A phenylalanine on a strand near the N-terminus is the most distinctive residue of this site, which also takes in a loop and a neighbouring helix. The target is an archaeal ribosome-associated protein of the HPF/RaiA family, and the binder is a nanobody, numbered sequentially along its chain.

Target: MSGGTPKTKPEHIQFVGVSELSPEDQESVSKITTEHYDKIKRSVHNLTNLTVHVKTYQQDGNRKKYSMHVRVDTPTKQQFVSTNSDDWELPKALHKAFEDIMNQIHHKLHTDVSRPS

Starting nanobody: QLQLVETGGGLVKPGGSLRLSCVVSGFTSSNLYMAWVRQAPGKELEWVSSIKWNGDTAYYEDSVKGRFTISTDNAKNTLYLQMSSLKPEDTAVYYCARSLIPGGPYLDNLLHWGQGTQVTVSS

Predicted complex (target, then binder):
């Protein structure tokens, strides 16, 4: 039926700290990360690994705050690392982390090519 | 509420074939990825194959590539693993699981697991 003859390699996306999240948050992590993975892969032309580390810590009883650590590794040994992406809402924290990553990638590319001398 | 039930395991001679089934119920996500994982006697869990539900793209661990085929059937809510050219090294308990990503070797990405079905490849 839909089983074709695929030739793609496994995606090198690793999650840390996601198994204890709510089902809703797990789905958000998966969707947001997968969407950004494709954008990152196109921008750097290839990557060897994407790591998404979710740290969850509680404040004021049941309210949880999320801290994201996202790392992109490339075949050319470049690394892009987002830290300090905190929010009370996991999707917002994760979007902040990927926005930081994309900004770093775009800055690197534009600085290397368009830098005046 | 996601429920996964594996069937189709058994005893088969080297070079033989088996088709494993995993009946899936209780999912409502459009971003459903499924995986097959195995554990040989005395060994750690090993990712085997992954697919996006209703997707065309499948992923395979190197040692099974070309011998195993993963697929889905919406009419039956079933995930399949067609195994061919079986070797004694394929002897394991096979599990289906929900995955956070379309593919990949990292078991930390797997959330919901079935009970497993035994596959034994022996003369």

All structures and binding outcomes here come from computation, not from laboratory measurement.

## Step 1: Ser29 and Asn109

Asparagine in place of Ser29 and valine in place of Asn109 are predicted to diminish binding. The first enlarges a polar CDR1 residue, and the second removes an amide from CDR3. Neither this variant nor the starting design is placed reliably on the target, so contacts cannot explain the difference.

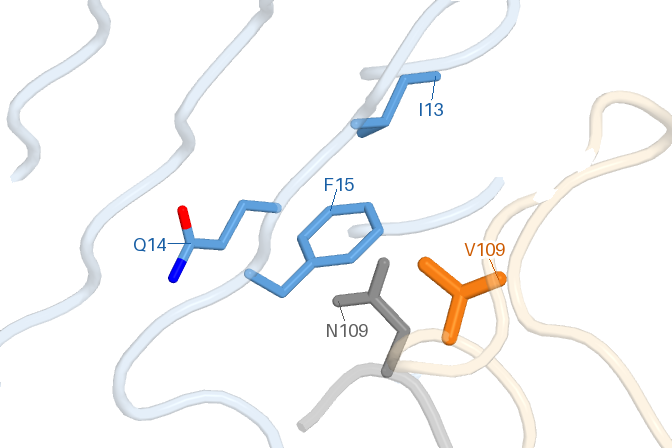
Valine (orange) in place of Asn109 (gray), with target Ile13, Gln14 and Phe15 (blue). Throughout, dashed lines are the polar contacts of just the one model drawn; the text goes by what most predictions agree on, which may be fewer bonds.

## Step 2: Tyr106 and Asn109

With phenylalanine in place of Tyr106 and arginine in place of Asn109, the nanobody is expected to be a weaker binder. CDR3 loses a hydroxyl and gains a positive charge, but its placement is too uncertain to suggest a cause. The starting design remains the running best.

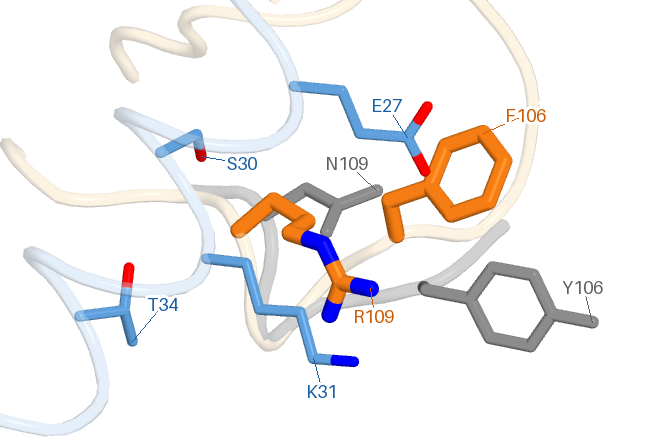
Phenylalanine in place of Tyr106 and arginine in place of Asn109, with target Glu27, Lys31 and Thr34, the old binder overlaid on the new pose.

## Step 3: Ile101, Gly103 and Asp108

Valine in place of Ile101, arginine in place of Gly103 and serine in place of Asp108 are predicted to stabilize the complex, and all three carry forward.

CDR3 now has a defined position. Val101 rests against target Ile13 and Phe15, and Ser108 hydrogen-bonds to the backbone of that phenylalanine. Arg103 lies along target Lys9 and Pro10 and bonds to the backbone of target Thr8. Valine may fit where isoleucine is too bulky, and serine can donate a hydrogen bond where aspartate cannot, but no change is tested alone.

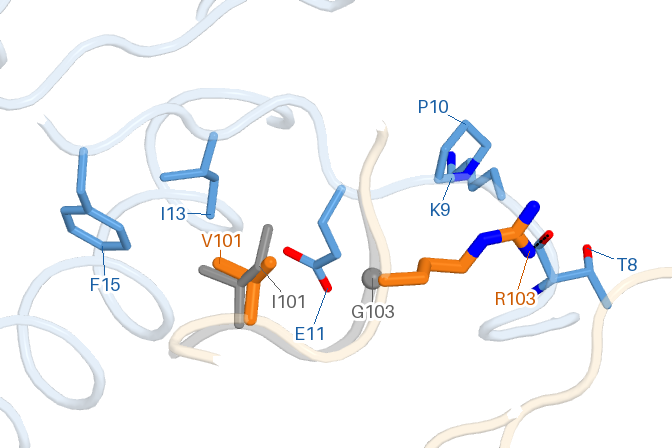
Valine in place of Ile101 and arginine in place of Gly103, with target Thr8 to Glu11, Ile13 and Phe15.

## Step 4: Leu100, Pro102 and Asn109

Isoleucine in place of Leu100, threonine in place of Pro102 and glutamine in place of Asn109 are predicted to diminish binding sharply.

In the running best, Leu100 sits between target strand residues Phe15 and Val18 and helix residues Gln26 and Ser30. Pro102 touches target Glu11, while Asn109 bonds to the target backbone at Ile13 and Phe15. The variant has no dependable placement, perhaps because this fit is sensitive to branching, side-chain length or loop stiffness.

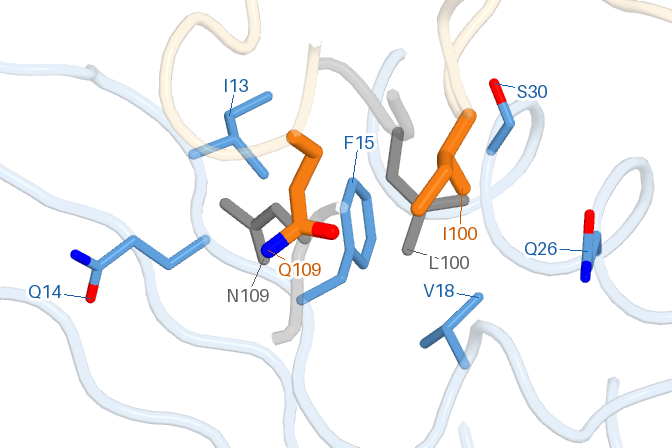
Isoleucine in place of Leu100 and glutamine in place of Asn109, with target Ile13, Phe15, Val18 and Gln26.

## Step 5: Val101, Arg103 and Asn109

A design with isoleucine in place of Val101, lysine in place of Arg103 and aspartate in place of Asn109 is predicted to bind far more weakly. Its hold on the target strand and loop becomes uncertain. The changes look conservative, yet isoleucine adds bulk beside target Phe15, lysine has fewer hydrogen-bond donors than arginine, and aspartate cannot donate to the target backbone as asparagine can.

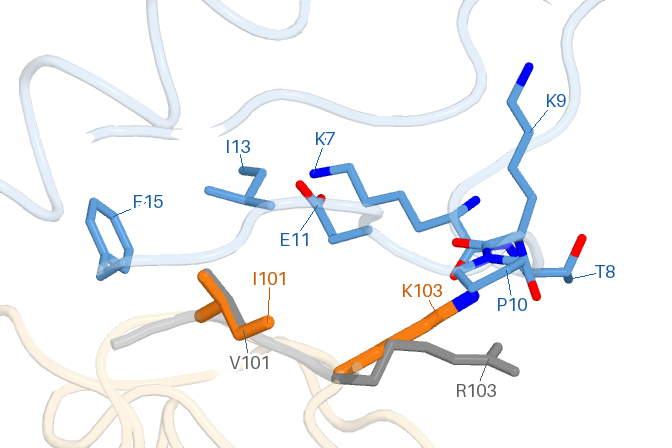
Isoleucine in place of Val101 and lysine in place of Arg103, overlaid on the earlier pose, with target Lys7 to Glu11 and Phe15.

## Step 6: Pro105 and Leu107

Isoleucine in place of Pro105 and lysine in place of Leu107 are predicted to boost binding, giving a new running best.

Pro105 only grazes target Glu11, whereas Ile105 lies against target Pro10, a plausible nonpolar match. Neither residue at binder position 107 makes lasting contact. Arg103 trades its bond to target Thr8 for a backbone-to-backbone bond with target Glu11, and binder Asp62 takes up the threonine. Binder Asn31 loses its packing against target Glu27, and binder Tyr106 its bond to target Asn49. Removing the proline may let CDR3 settle differently, though the lysine could also contribute.

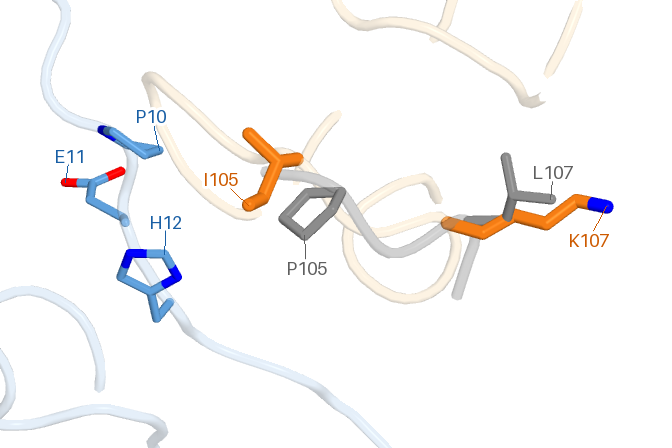
Isoleucine in place of Pro105 and lysine in place of Leu107, with target Pro10, Glu11 and His12.

## Step 7: Leu100, Tyr106 and Ser108

Asparagine in place of Leu100, phenylalanine in place of Tyr106 and glutamine in place of Ser108 are predicted to destabilize the complex severely.

No clear binding mode survives, and each change offers a possible reason. Asparagine is polar where leucine meets target Phe15 and Val18. Phenylalanine lacks the hydroxyl that bonds to target His12, and glutamine may be too long to copy serine's bond to the strand.

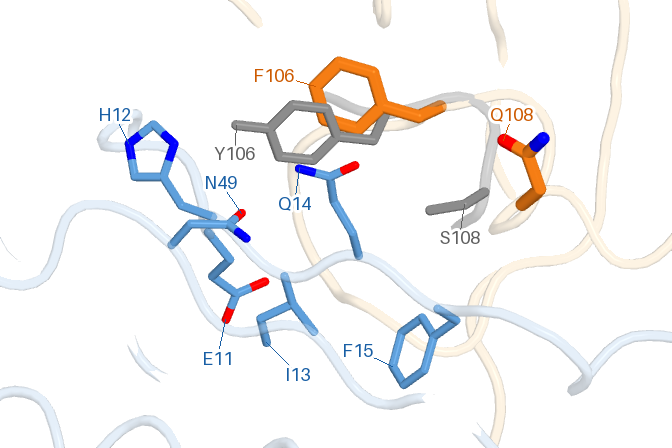
Phenylalanine in place of Tyr106 and glutamine in place of Ser108, overlaid on the earlier pose, with target His12 to Phe15.

## Step 8: Val101, Arg103 and Ser108

With isoleucine in place of Val101, tyrosine in place of Arg103 and asparagine in place of Ser108, a much weaker binder is expected. In the running best, Arg103 forms a salt bridge with target Glu11, which tyrosine cannot supply. Val101 and Ser108 both touch target Phe15, where larger residues may crowd. The variant's own contacts cannot be read reliably.

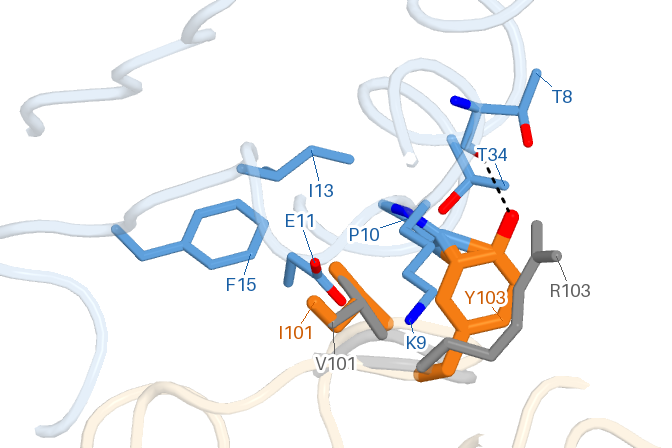
Tyrosine in place of Arg103 and isoleucine in place of Val101, with target Glu11, Ile13 and Phe15.

## Step 9: Arg103 and Leu111

Tryptophan in place of Arg103 and histidine in place of Leu111 are predicted to diminish binding greatly. The nanobody's position becomes unclear. Tryptophan removes the charge paired with target Glu11, and histidine puts a polar ring where leucine meets target Ser19 and Gln26. Either could be responsible.

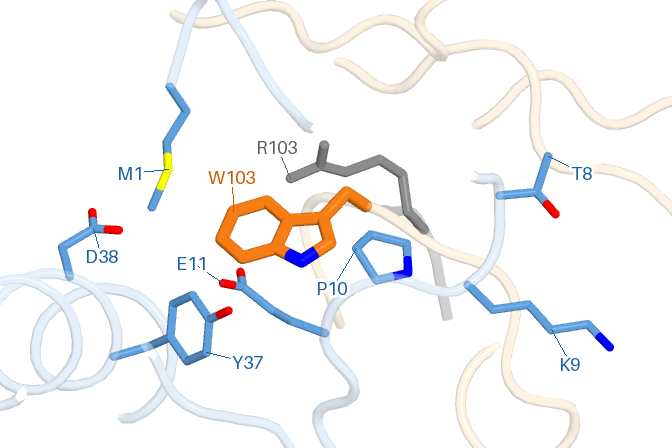
Tryptophan in place of Arg103, with target Thr8 to Glu11, Tyr37 and Asp38.

## Step 10: Asn31, Gly55 and Leu110

Given tyrosine in place of Asn31, serine in place of Gly55 and phenylalanine in place of Leu110, the nanobody is predicted to bind far more tightly. All three join the running best.

In CDR1, Asn31 only brushes target Glu27. Tyr31 stretches along the target helix over Glu27, Ser30 and Lys31 and hydrogen-bonds to Thr34. Binder Phe27 now meets target Pro23, and binder Ser29 and Arg98 bond to target Glu27 and Gln26, respectively, although binder Leu32 leaves that glutamate.

A broad ring with a polar tip plausibly suits this helix face. Ser55 and Phe110 make no consistent target contact, but they may help indirectly, so the gain belongs to the set.

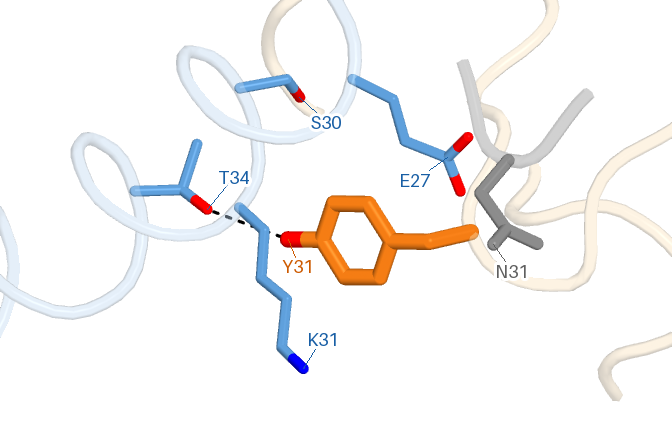
Tyrosine in place of Asn31, with target Glu27, Ser30, Lys31 and Thr34.

## Step 11: Tyr33, Leu100 and Val101

Asparagine in place of Tyr33, serine in place of Leu100 and threonine in place of Val101 are predicted to destabilize the complex greatly. Tyr33 hardly reaches target Ser30, but Leu100 and Val101 together cover target Ile13, Phe15 and Val18. Offering hydroxyls to this hydrophobic patch may be why the variant finds no convincing orientation.

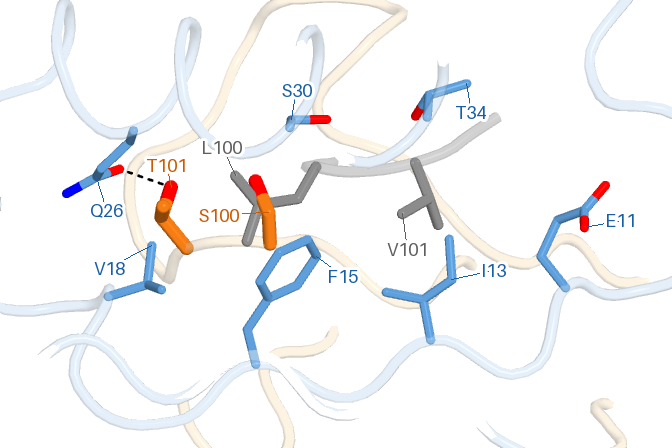
Serine in place of Leu100 and threonine in place of Val101, with target Ile13, Phe15 and Val18.

## Step 12: Tyr31, Ser99 and Leu111

The variant with glutamate in place of Tyr31, leucine in place of Ser99 and histidine in place of Leu111 is expected to be a far weaker binder.

Its placement is unresolved. Glutamate gives up the ring lying on the helix and may be repelled by target Glu27. Ser99 has no regular target partner, though leucine could distort CDR3. Histidine again replaces the leucine beside target Ser19 and Gln26.

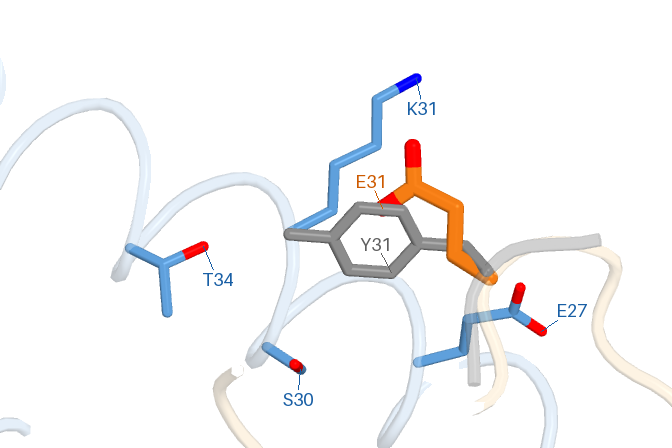
Glutamate in place of Tyr31, overlaid on the earlier pose, with target Glu27, Ser30, Lys31 and Thr34.

## Step 13: Ser30, Arg98 and Pro102

Lysine in place of binder Ser30, isoleucine in place of Arg98 and valine in place of Pro102 are predicted to diminish binding.

Arg98's bonds to target Gln26 and the backbone of target Pro23 disappear, and neither Ile98 nor Lys30 keeps a target contact. Val102 bonds through its backbone to target Glu11, where proline packs. Binder Ser29 and Leu32 gain contact with target Glu27, but Tyr31 loses target Ser30 and Thr34, and Leu100 loses target Gln26. A looser fit along the helix is the likely cost.

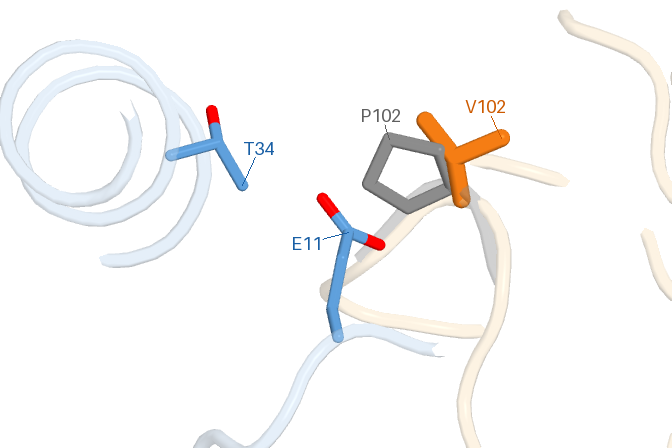
Valine in place of Pro102, with target Glu11 and Thr34.

## Step 14: Phe27, Val101 and Ile105

With tryptophan in place of Phe27, histidine in place of Val101 and leucine in place of Ile105, the design is predicted to bind much more weakly.

Trp27 keeps target Pro23 and adds target Glu27, while Leu105 still meets target Pro10. His101, however, loses valine's contact with target Phe15. Tyr31's bond to target Thr34 also goes, as do Pro102's packing and an Arg103 backbone bond at target Glu11. The larger, more polar histidine may be displacing its neighbours.

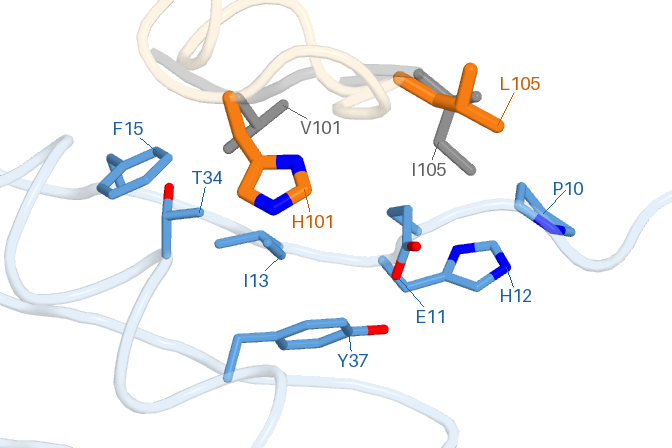
Histidine in place of Val101 and leucine in place of Ile105, with target Pro10, Ile13, Phe15 and Thr34.

## Step 15: Phe27, Arg103 and Tyr106

Leucine in place of Phe27, lysine in place of Arg103 and leucine in place of Tyr106 are predicted to destabilize the complex.

Leu27 falls away from target Pro23. Lys103 keeps the backbone pairing with target Glu11 but lacks the salt bridge and the bond to target Lys9, suggesting that charge alone cannot replace arginine. Leu106 loses the bond to target His12 and the contact with target Ile13. The Tyr31 and Arg98 bonds to target Thr34 and Gln26 also lapse, and new bonds to target Thr8 and Gln14 apparently do not compensate.

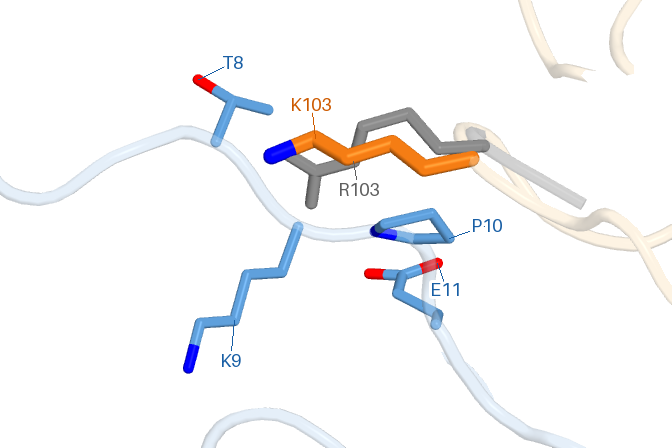
Lysine in place of Arg103, with target Thr8 to Glu11.

## Step 16: Leu100, Pro102 and Arg103

Glutamine in place of Leu100, tyrosine in place of Pro102 and histidine in place of Arg103 are predicted to diminish binding steeply. No trustworthy arrangement emerges. Possible causes are an amide facing target Phe15 and Val18, a bulky ring beside target Glu11, and loss of the salt bridge to that glutamate.

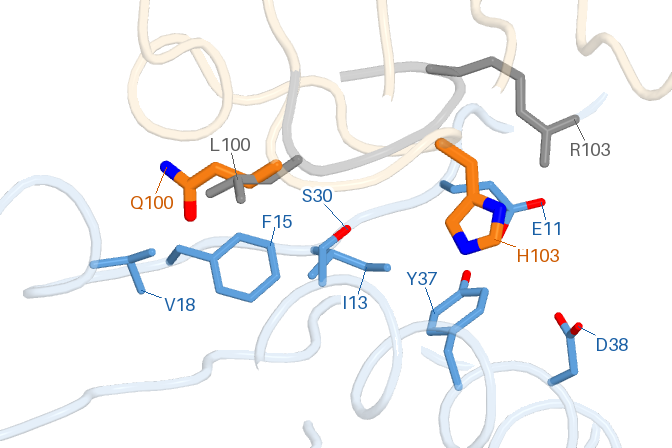
Histidine in place of Arg103 and glutamine in place of Leu100, with target Glu11, Phe15 and Val18.

## What the target wants

The best design overall is that of step 10, which includes the changes from steps 3 and 6. It is predicted to bind far more tightly than the starting nanobody, with a confidently modelled interface.

Final nanobody: QLQLVETGGGLVKPGGSLRLSCVVSGFTSSYLYMAWVRQAPGKELEWVSSIKWNSDTAYYEDSVKGRFTISTDNAKNTLYLQMSSLKPEDTAVYYCARSLVPRGIYKSNFLHWGQGTQVTVSS

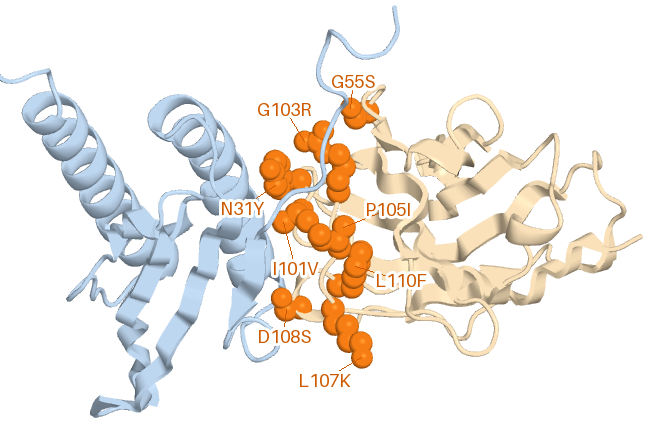
The final complex, with the target pale blue, the binder pale orange and side chains that differ from the start as orange spheres.

The predictions favor compact hydrophobic residues, binder Leu100 and Val101, against the patch around target Phe15. Along the same strand they favor short polar side chains, binder Ser108 and Asn109, that bond to its backbone, and binder Tyr106 bonding to target His12. At the loop, they favor Pro102 and Arg103 against target Glu11, and Ile105 against target Pro10. Along the helix, they favor the binder's aromatic Phe27 and Tyr31, hydrogen bonds from Ser29 and Arg98, and packing from Leu111.

Because every step combines changes, single-position preferences remain inferences. Within that limit, the predictions argue against polar residues at binder position 100, larger or polar ones at 101, replacing Pro102 or Arg103, lengthening Ser108, histidine at 111, and an acidic residue at 31 facing target Glu27.